The target, a MarR family transcriptional regulator from the Bacteroidota/Chlorobiota group: MKTLKPQDILILLKLITYKDATFVIKNISSALKISQSEISESLERCKNSGLIDSTKKKVMRLALEELLVHGIKYVFPVTPGERVRGVPTAHSVSPMKELIVYNNDDIFVWPHPKGTVRGSAITPLYRTVPEVVQSDEELHQLLAIVDCIRLGKRREVELATEELKKRLAYE

The starting design, a 69-residue minibinder: QAIEEFKEVLYNMVKRFKKSKGGSKEEKENFLRFLKIFIKQFAKSEKLSKAEVKELERFYKKLKALVLQ

Predicted complex (target, then binder):
Amino acid sequence: MKTLKPQDILILLKLITYKDATFVIKNISSALKISQSEISESLERCKNSGLIDSTKKKVMRLALEELLVHGIKYVFPVTPGERVRGVPTAHSVSPMKELIVYNNDDIFVWPHPKGTVRGSAITPLYRTVPEVVQSDEELHQLLAIVDCIRLGKRREVELATEELKKRLAYE
Amino acid sequence: QAIEEFKEVLYNMVKRFKKSKGGSKEEKENFLRFLKIFIKQFAKSEKLSKAEVKELERFYKKLKALVLQ
């Protein structure tokens, strides 16, 4: 039984951004810049991990919430890296930016050569994240919420968890 | 120590699942697959011994009984 890959989380969060239960693998592939073959393999892993149903159309939102809120530190931990240019994440982007009182030195980014913000590096869940979120605000916000939880600061995790629950409870 | 903390995390996941009234056969089966993968990920990350893995496997059986109850 294969373990999860970081892109599995990215793909599941993209599925959450679709309001109906219907999606086409080709559109996900284009949106995330991930091959259709790799999307198909990811959906199979998600099914075998209990994160999507047998039809591969319905995200198991309770299990996803448990993974992201209570499990992410064991699956995809993060330690902030050196200060670099990149695309903001965590509490450096809405909605967390408006909810957190933070020090000016606490800026987090996904590294990207064309990014306009300098901050501590956060490894993105997949290499295409800094690029693809620039045209997908909802996905950008979801990934930033998850990065707040990955960083593990108690108050920020509490606030990010509340926001995540709202977004996962949409259905 | 780490194992006992992790067991508490797993138990609380089961408690929340039962509270959500997630009760269809498919939902229970999916949740059990999730728990199994999560335990496997933890065992790999913490480089658990064979004895420690067996301990978590026994605990999983207890959790499975609670989920299916």

The site takes in the target's N-terminal residues Met1 to Leu4, the region from Asn48 to Leu51, and a helical stretch from Ala63 to Val75 that runs into a loop at Phe76 and Pro77. The binder faces it with its first two helices. All structures and binding outcomes here are computed predictions, not experimental measurements. Each step is compared with the incumbent, the best design so far.

The first step is F38L. The binder's Phe38, on helix 2, rests against target Gly71, Tyr74 and Val75. Introduced into the binder, F38L gives a predicted affinity that is improved, and the variant becomes the incumbent. Leucine only grazes target Leu67 and Val75, but binder Glu5 gains a hydrogen bond to target Tyr74 and binder Val9 meets target His70. Removing the ring may let helix 1 settle closer.

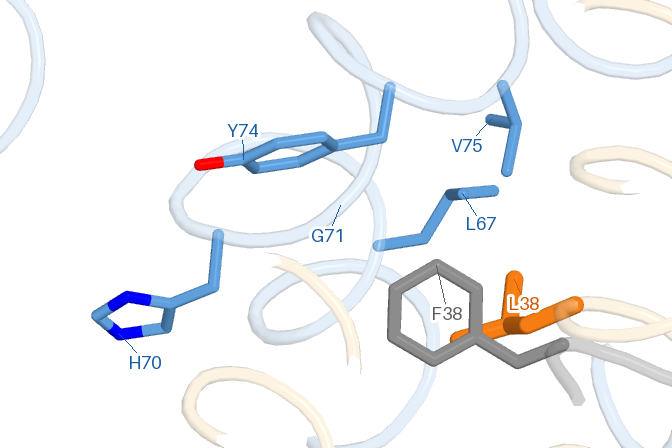
F38L near target Leu67, His70, Gly71, Tyr74 and Val75, with the old side chain gray, the new one orange and the target's residues blue. Here and below, any dashes link polar atoms that lie close in one sampled model; the text goes by what most predictions agree on, which may be fewer bonds.

Next comes N30E+R33K+Q41G+F42Y. The binder's Asn30 and Arg33 brush the target around Lys47 to Gly50. Its Gln41 hydrogen-bonds to target Thr3 and the Val75 backbone, and its Phe42 lies against target Tyr74. The substitutions sharply reduce predicted affinity, and the binder can no longer be placed reliably. Glycine removes a well-connected side chain and tends to weaken helices, though any of the swaps could contribute.

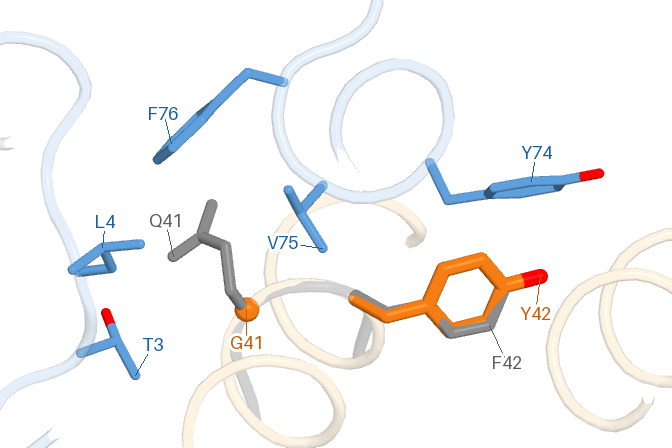
Q41G and F42Y, overlaid on the earlier design's pose, with target Thr3, Leu4, Tyr74, Val75 and Phe76.

N30D+R33N+K54E changes the same two lightly engaged binder residues, Asn30 and Arg33, along with Lys54, which sits on helix 3 without a lasting target contact. The predicted effect is strongly unfavorable for binding. Again no dependable pose emerges. Every swap makes the binder more negative, but the old contacts are too sparse to explain the result.

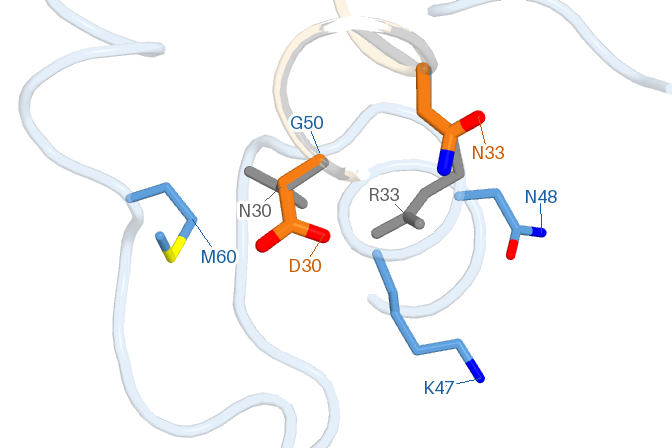
N30D and R33N, overlaid on the earlier design's pose, with target Lys47, Asn48, Gly50 and Met60.

In R33N+K36E+S45T, the binder's Arg33 starts out skimming target Lys47 to Ser49, its Lys36 has no regular partner, and its Ser45 lightly meets target Tyr74, Val75 and Pro77. Together the swaps improve predicted affinity, and all are carried forward. Thr45 hydrogen-bonds to the target's Val75 backbone and leans on Pro77, while Asn33 and Glu36 stay peripheral. Threonine's paired hydroxyl and methyl plausibly suit this loop, although its share is not isolated. Asn33 is evidently tolerated, which shifts suspicion in the previous step toward N30D or K54E.

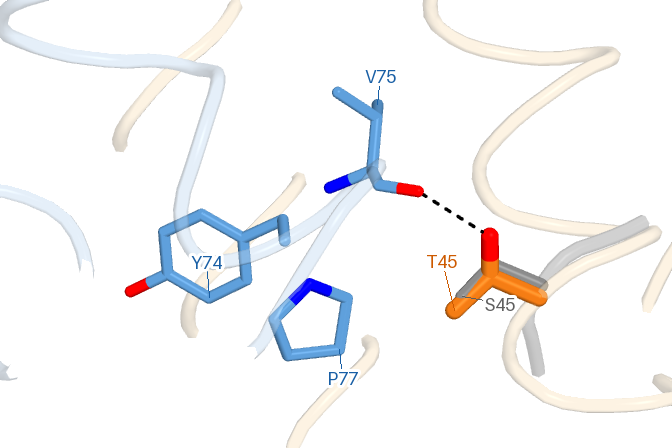
S45T with target Tyr74, Val75 and Pro77.

E5R+V9A+M13I+K40G mostly concerns helix 1. The binder's Glu5 hydrogen-bonds to target Tyr74, its Val9 touches target His70 and Tyr74, and its Met13 spans target Glu66 and His70. On helix 2, Lys40 grazes target Met1 and Thr3. The substitutions greatly reduce modelled affinity. Arg5, Ala9 and Gly40 hold no lasting contacts, and Ile13 keeps only target His70. The shorter side chains at 9 and 13 may no longer reach across the target helix.

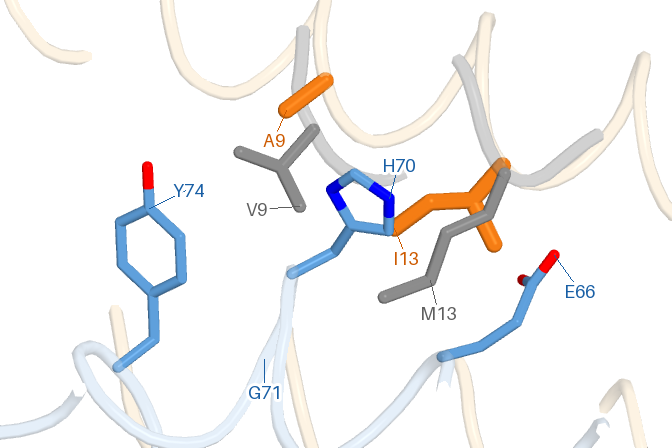
M13I and V9A with target Glu66, His70, Gly71 and Tyr74.

E5R now appears alone, replacing the binder glutamate that touches and hydrogen-bonds to target Tyr74. The predicted effect is about neutral for binding, and the incumbent stays. Arginine lies against the tyrosine without the hydrogen bond. That bond therefore seems dispensable, and the charge reversal alone is unlikely to explain the previous loss.

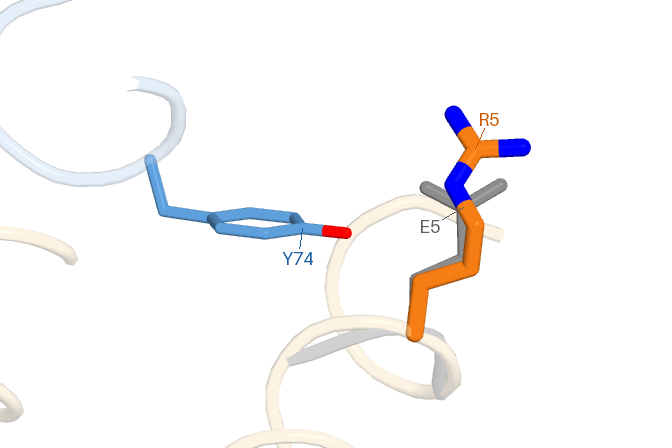
E5R beside target Tyr74.

F34Y adds a hydroxyl to the binder's Phe34, which nestles among target Leu51, Glu66 and Leu67. The swap gives a predicted affinity that is severely compromised. Tyrosine hydrogen-bonds to the backbone of target Leu67 but loses Leu51 and Glu66, and binder Met13 also parts from Glu66. This largely nonpolar spot probably cannot accept the hydroxyl without displacing the ring.

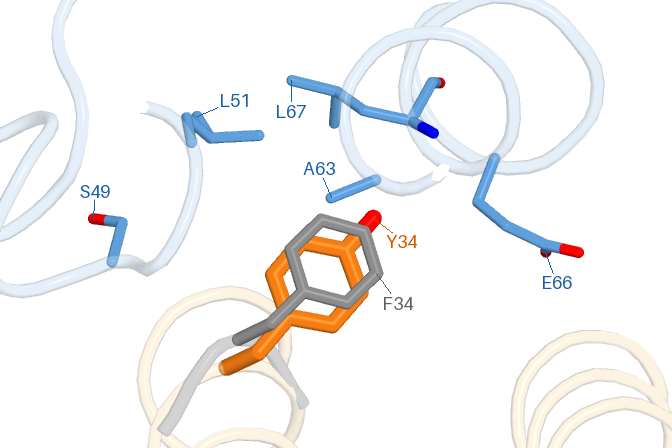
F34Y with target Ser49, Leu51, Ala63, Glu66 and Leu67.

F42T replaces the binder ring at position 42, which lies against target Tyr74. The substitution greatly reduces predicted affinity. Threonine still touches the tyrosine, while binder Glu5 stops resting on it and forms a salt bridge with target Lys73. A small, partly polar side chain probably covers an aromatic neighbor much less well than phenylalanine does.

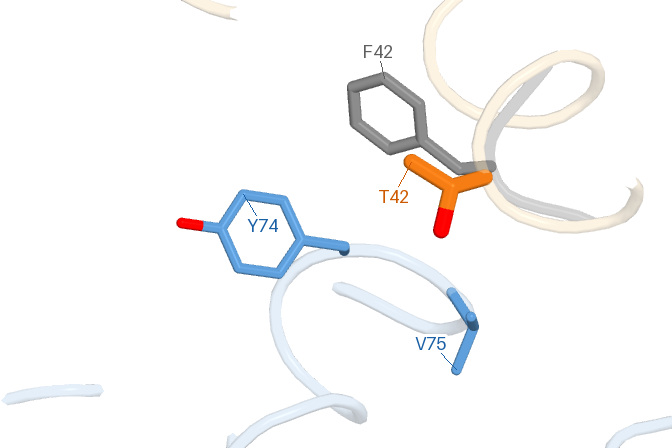
F42T with target Tyr74 and Val75.

F34T returns to the binder's Phe34 and its seat among target Leu51, Glu66 and Leu67. The computed effect is strongly unfavorable for binding. Threonine hydrogen-bonds to the backbone of target Ser49 but gives up the ring's packing. With both tyrosine and threonine, then, new hydrogen bonds seem a poor trade for a snug nonpolar fit.

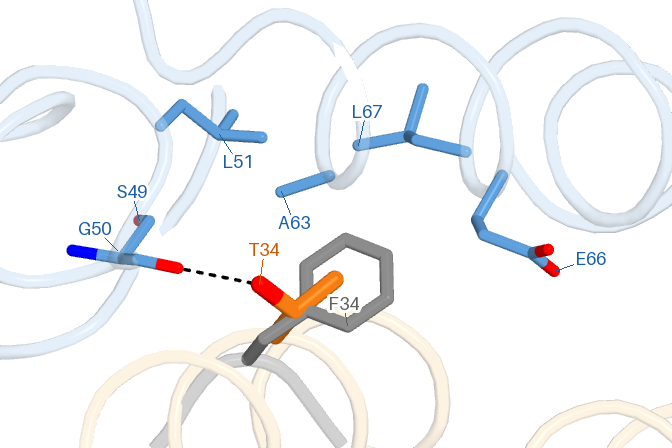
F34T with target Ser49, Gly50, Leu51, Ala63, Glu66 and Leu67.

F6I alters the binder's Phe6, a helix 1 ring that also meets target Tyr74. Introduced into the binder, it lowers predicted affinity, though less severely than F42T does. Isoleucine makes no consistent target contact, and helix 2 rearranges some of its own. Hydrophobicity alone appears insufficient here, perhaps because the tyrosine is only within reach of a longer side chain.

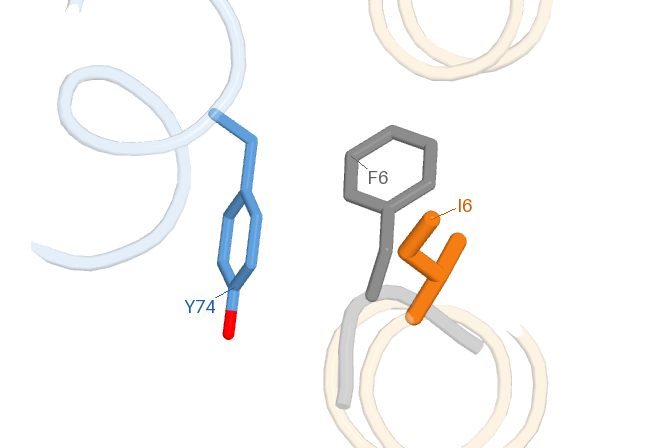
F6I beside target Tyr74.

N30S+F34S+L38K+F42W runs along helix 2. The binder's Asn30 brushes target Ser49 and Gly50, and its Leu38 brushes target Leu67 and Val75. Its Phe34 sits against target Leu51, Glu66 and Leu67, and its Phe42 against target Tyr74. The substitutions sharply reduce predicted affinity and leave no trustworthy pose. Losing the ring at 34 could suffice, judging from F34T, and lysine at 38 would bring a charge into nonpolar surroundings.

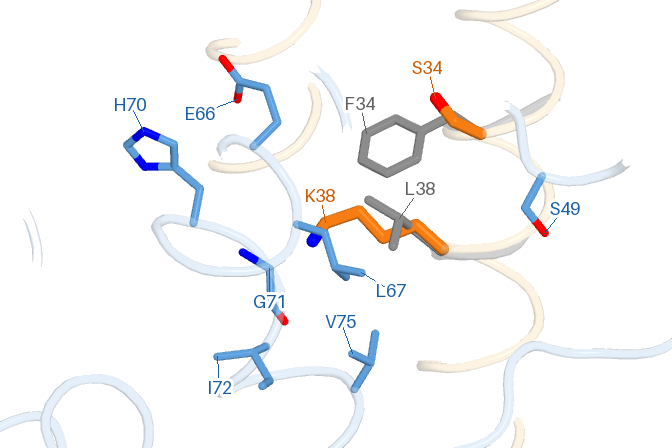
F34S and L38K, overlaid on the earlier design's pose, with target Ser49, Glu66, Leu67, His70, Gly71, Ile72 and Val75.

E5Q+I37K+T45I replaces the binder's Glu5, bonded to target Tyr74, its Ile37, against target Met1, Leu4 and Ser49, and its Thr45, bonded to the target's Val75 backbone. The predicted effect is strongly unfavorable for binding, and the complex cannot be modelled with confidence. Since position 5 tolerates arginine, the likelier causes are a charge beside target Leu4 and the loss of the hydroxyl at binder position 45.

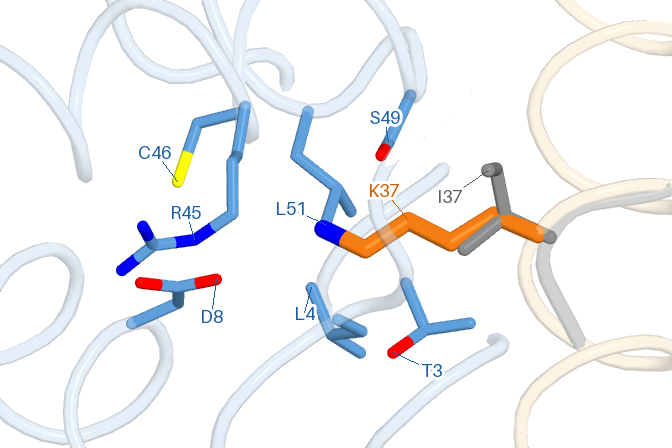
I37K, overlaid on the earlier design's pose, with target Thr3, Leu4, Asp8, Arg45, Cys46, Ser49 and Leu51.

Q41H changes the binder's Gln41, which hydrogen-bonds to target Thr3 and rests on Val75 and Phe76. The swap gives a predicted affinity that is badly compromised. Histidine keeps the Val75 and Phe76 contacts and bonds to the backbone of target Leu4. Elsewhere, binder Phe34 loses target Leu51, and binder Thr45 loses its backbone hydrogen bond. The rigid ring may push helix 2 out of position.

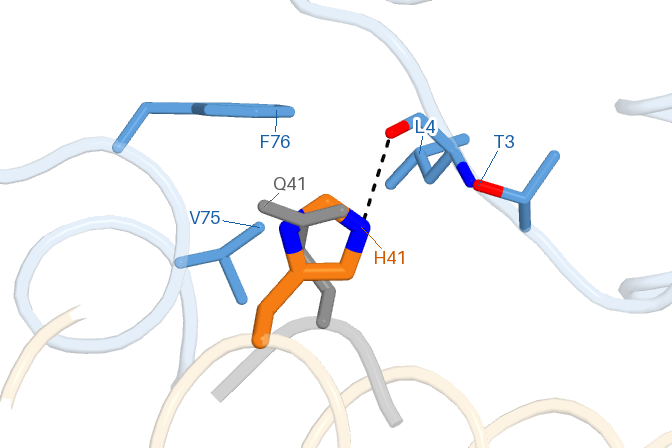
Q41H with target Thr3, Leu4, Val75 and Phe76.

I37A trims the binder's Ile37, which touches target Met1, Leu4 and Ser49. The substitution enhances predicted affinity and joins the incumbent. Alanine retains Leu4 and Ser49, and binder Phe34 regains a contact with target Ala63. A small nonpolar side chain may let the helix approach more closely, seating the nearby ring better.

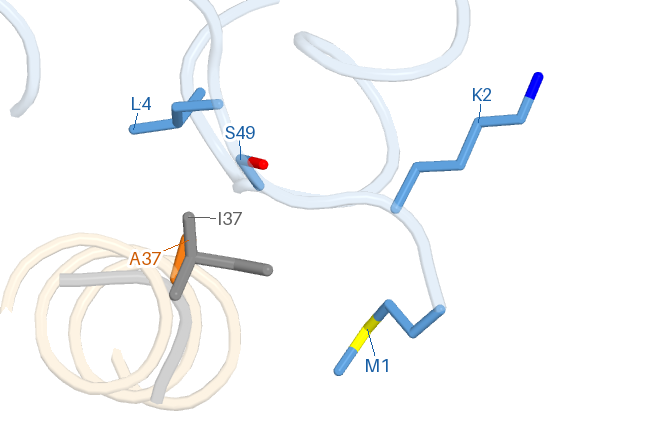
I37A with target Met1, Lys2, Leu4 and Ser49.

A2L+E5R+K40G+Q41T involves both contacting helices. The binder's Ala2 grazes target Tyr74, and its Glu5 hydrogen-bonds to that residue. Its Lys40 touches target Met1, and its Gln41 bonds to target Thr3 while meeting Val75 and Phe76. The predicted effect is favorable for binding, and the whole set is kept.

Leu2 and Arg5 both lie against target Tyr74, while Gly40 only skims the target's N-terminus. Thr41 bonds to the target's Leu4 backbone and fits against Leu4, Val75 and Phe76, and binder Asn33 and Glu36 now meet target Lys2. Histidine makes the same backbone bond, so threonine's compactness may matter more than the bond. Fuller coverage of the tyrosine could also help, but no single swap can be credited.

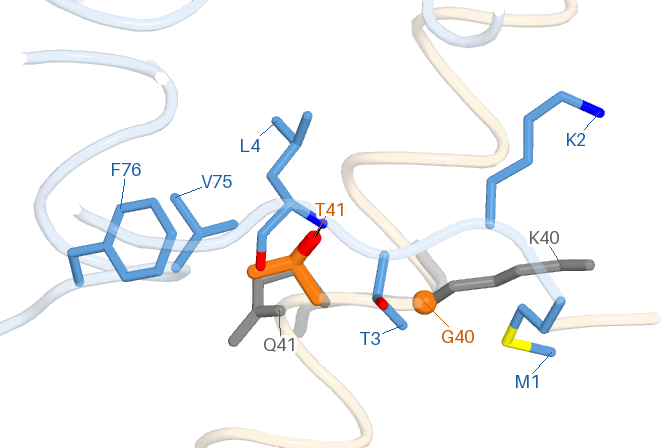
Q41T and K40G with target Met1, Lys2, Thr3, Leu4, Val75 and Phe76.

V9F+N33Y+A37S+F42Y replaces the binder's Val9, against target His70 and Tyr74, and its Asn33, against target Lys2 and Ser49. It also changes binder Ala37, on target Ser49, and binder Phe42, on target Tyr74. Together the swaps give a predicted affinity that is far lower. Phe9 reaches target Leu67, His70 and Gly71, but binder Met13 and Arg16 lose His70. Tyr33 and Ser37 make no lasting contacts, while Tyr42 stays on target Tyr74. The bulky ring at 9 may wedge helix 1 away, though the other swaps could share the blame.

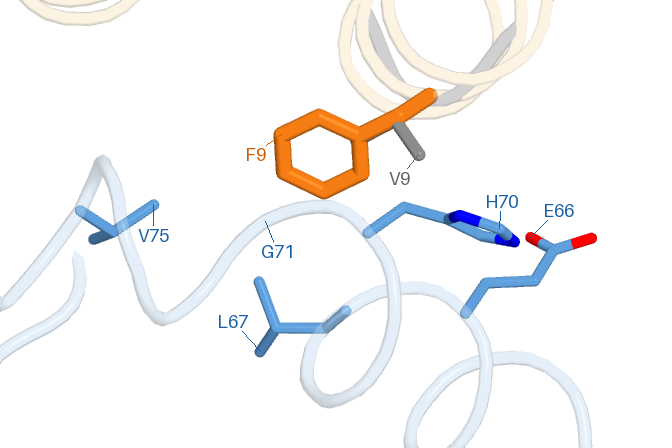
V9F, with the old binder overlaid on the new pose, near target Glu66, Leu67, His70, Gly71 and Val75.

The best design carries A2L+E5R+R33N+K36E+I37A+F38L+K40G+Q41T+S45T. It is predicted to bind far better than the start, with a confidently modelled interface. Its sequence is: QLIERFKEVLYNMVKRFKKSKGGSKEEKENFLNFLEALIGTFAKTEKLSKAEVKELERFYKKLKALVLQ

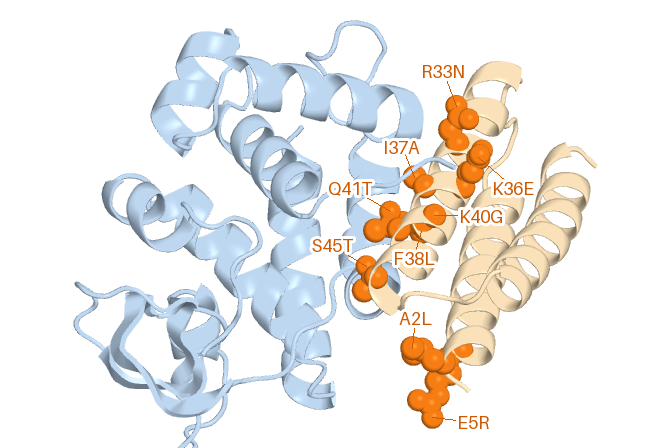
The whole final complex, with the target pale blue, the binder pale orange and the side chains that differ from the start as orange spheres.

Against this target, the predictions favor phenylalanine at binder position 34, among target Leu51, Ala63, Glu66 and Leu67, and at positions 6 and 42, against target Tyr74. Binder Leu2, Arg5 and Val9 complete the cover around that tyrosine, although glutamate does about as well at 5. Binder Met13 and Arg16 hold target Glu66 and His70, with the arginine supplying a salt bridge and a hydrogen bond.

Along helix 2, the predictions favor less bulk between the rings: alanine at 37 and leucine at 38. Threonines at 41 and 45 bond to the target's backbone at Leu4 and Val75, and Glu36 pairs with target Lys2, though each is supported only as part of a group of swaps. The clearest changes to avoid are a hydroxyl-bearing side chain at 34, trading the ring at 6 or 42 for a smaller branched side chain, and histidine at 41. Evidence from combined swaps also argues, less firmly, against lysine at 37 or 38 and against making Val9 much smaller or larger.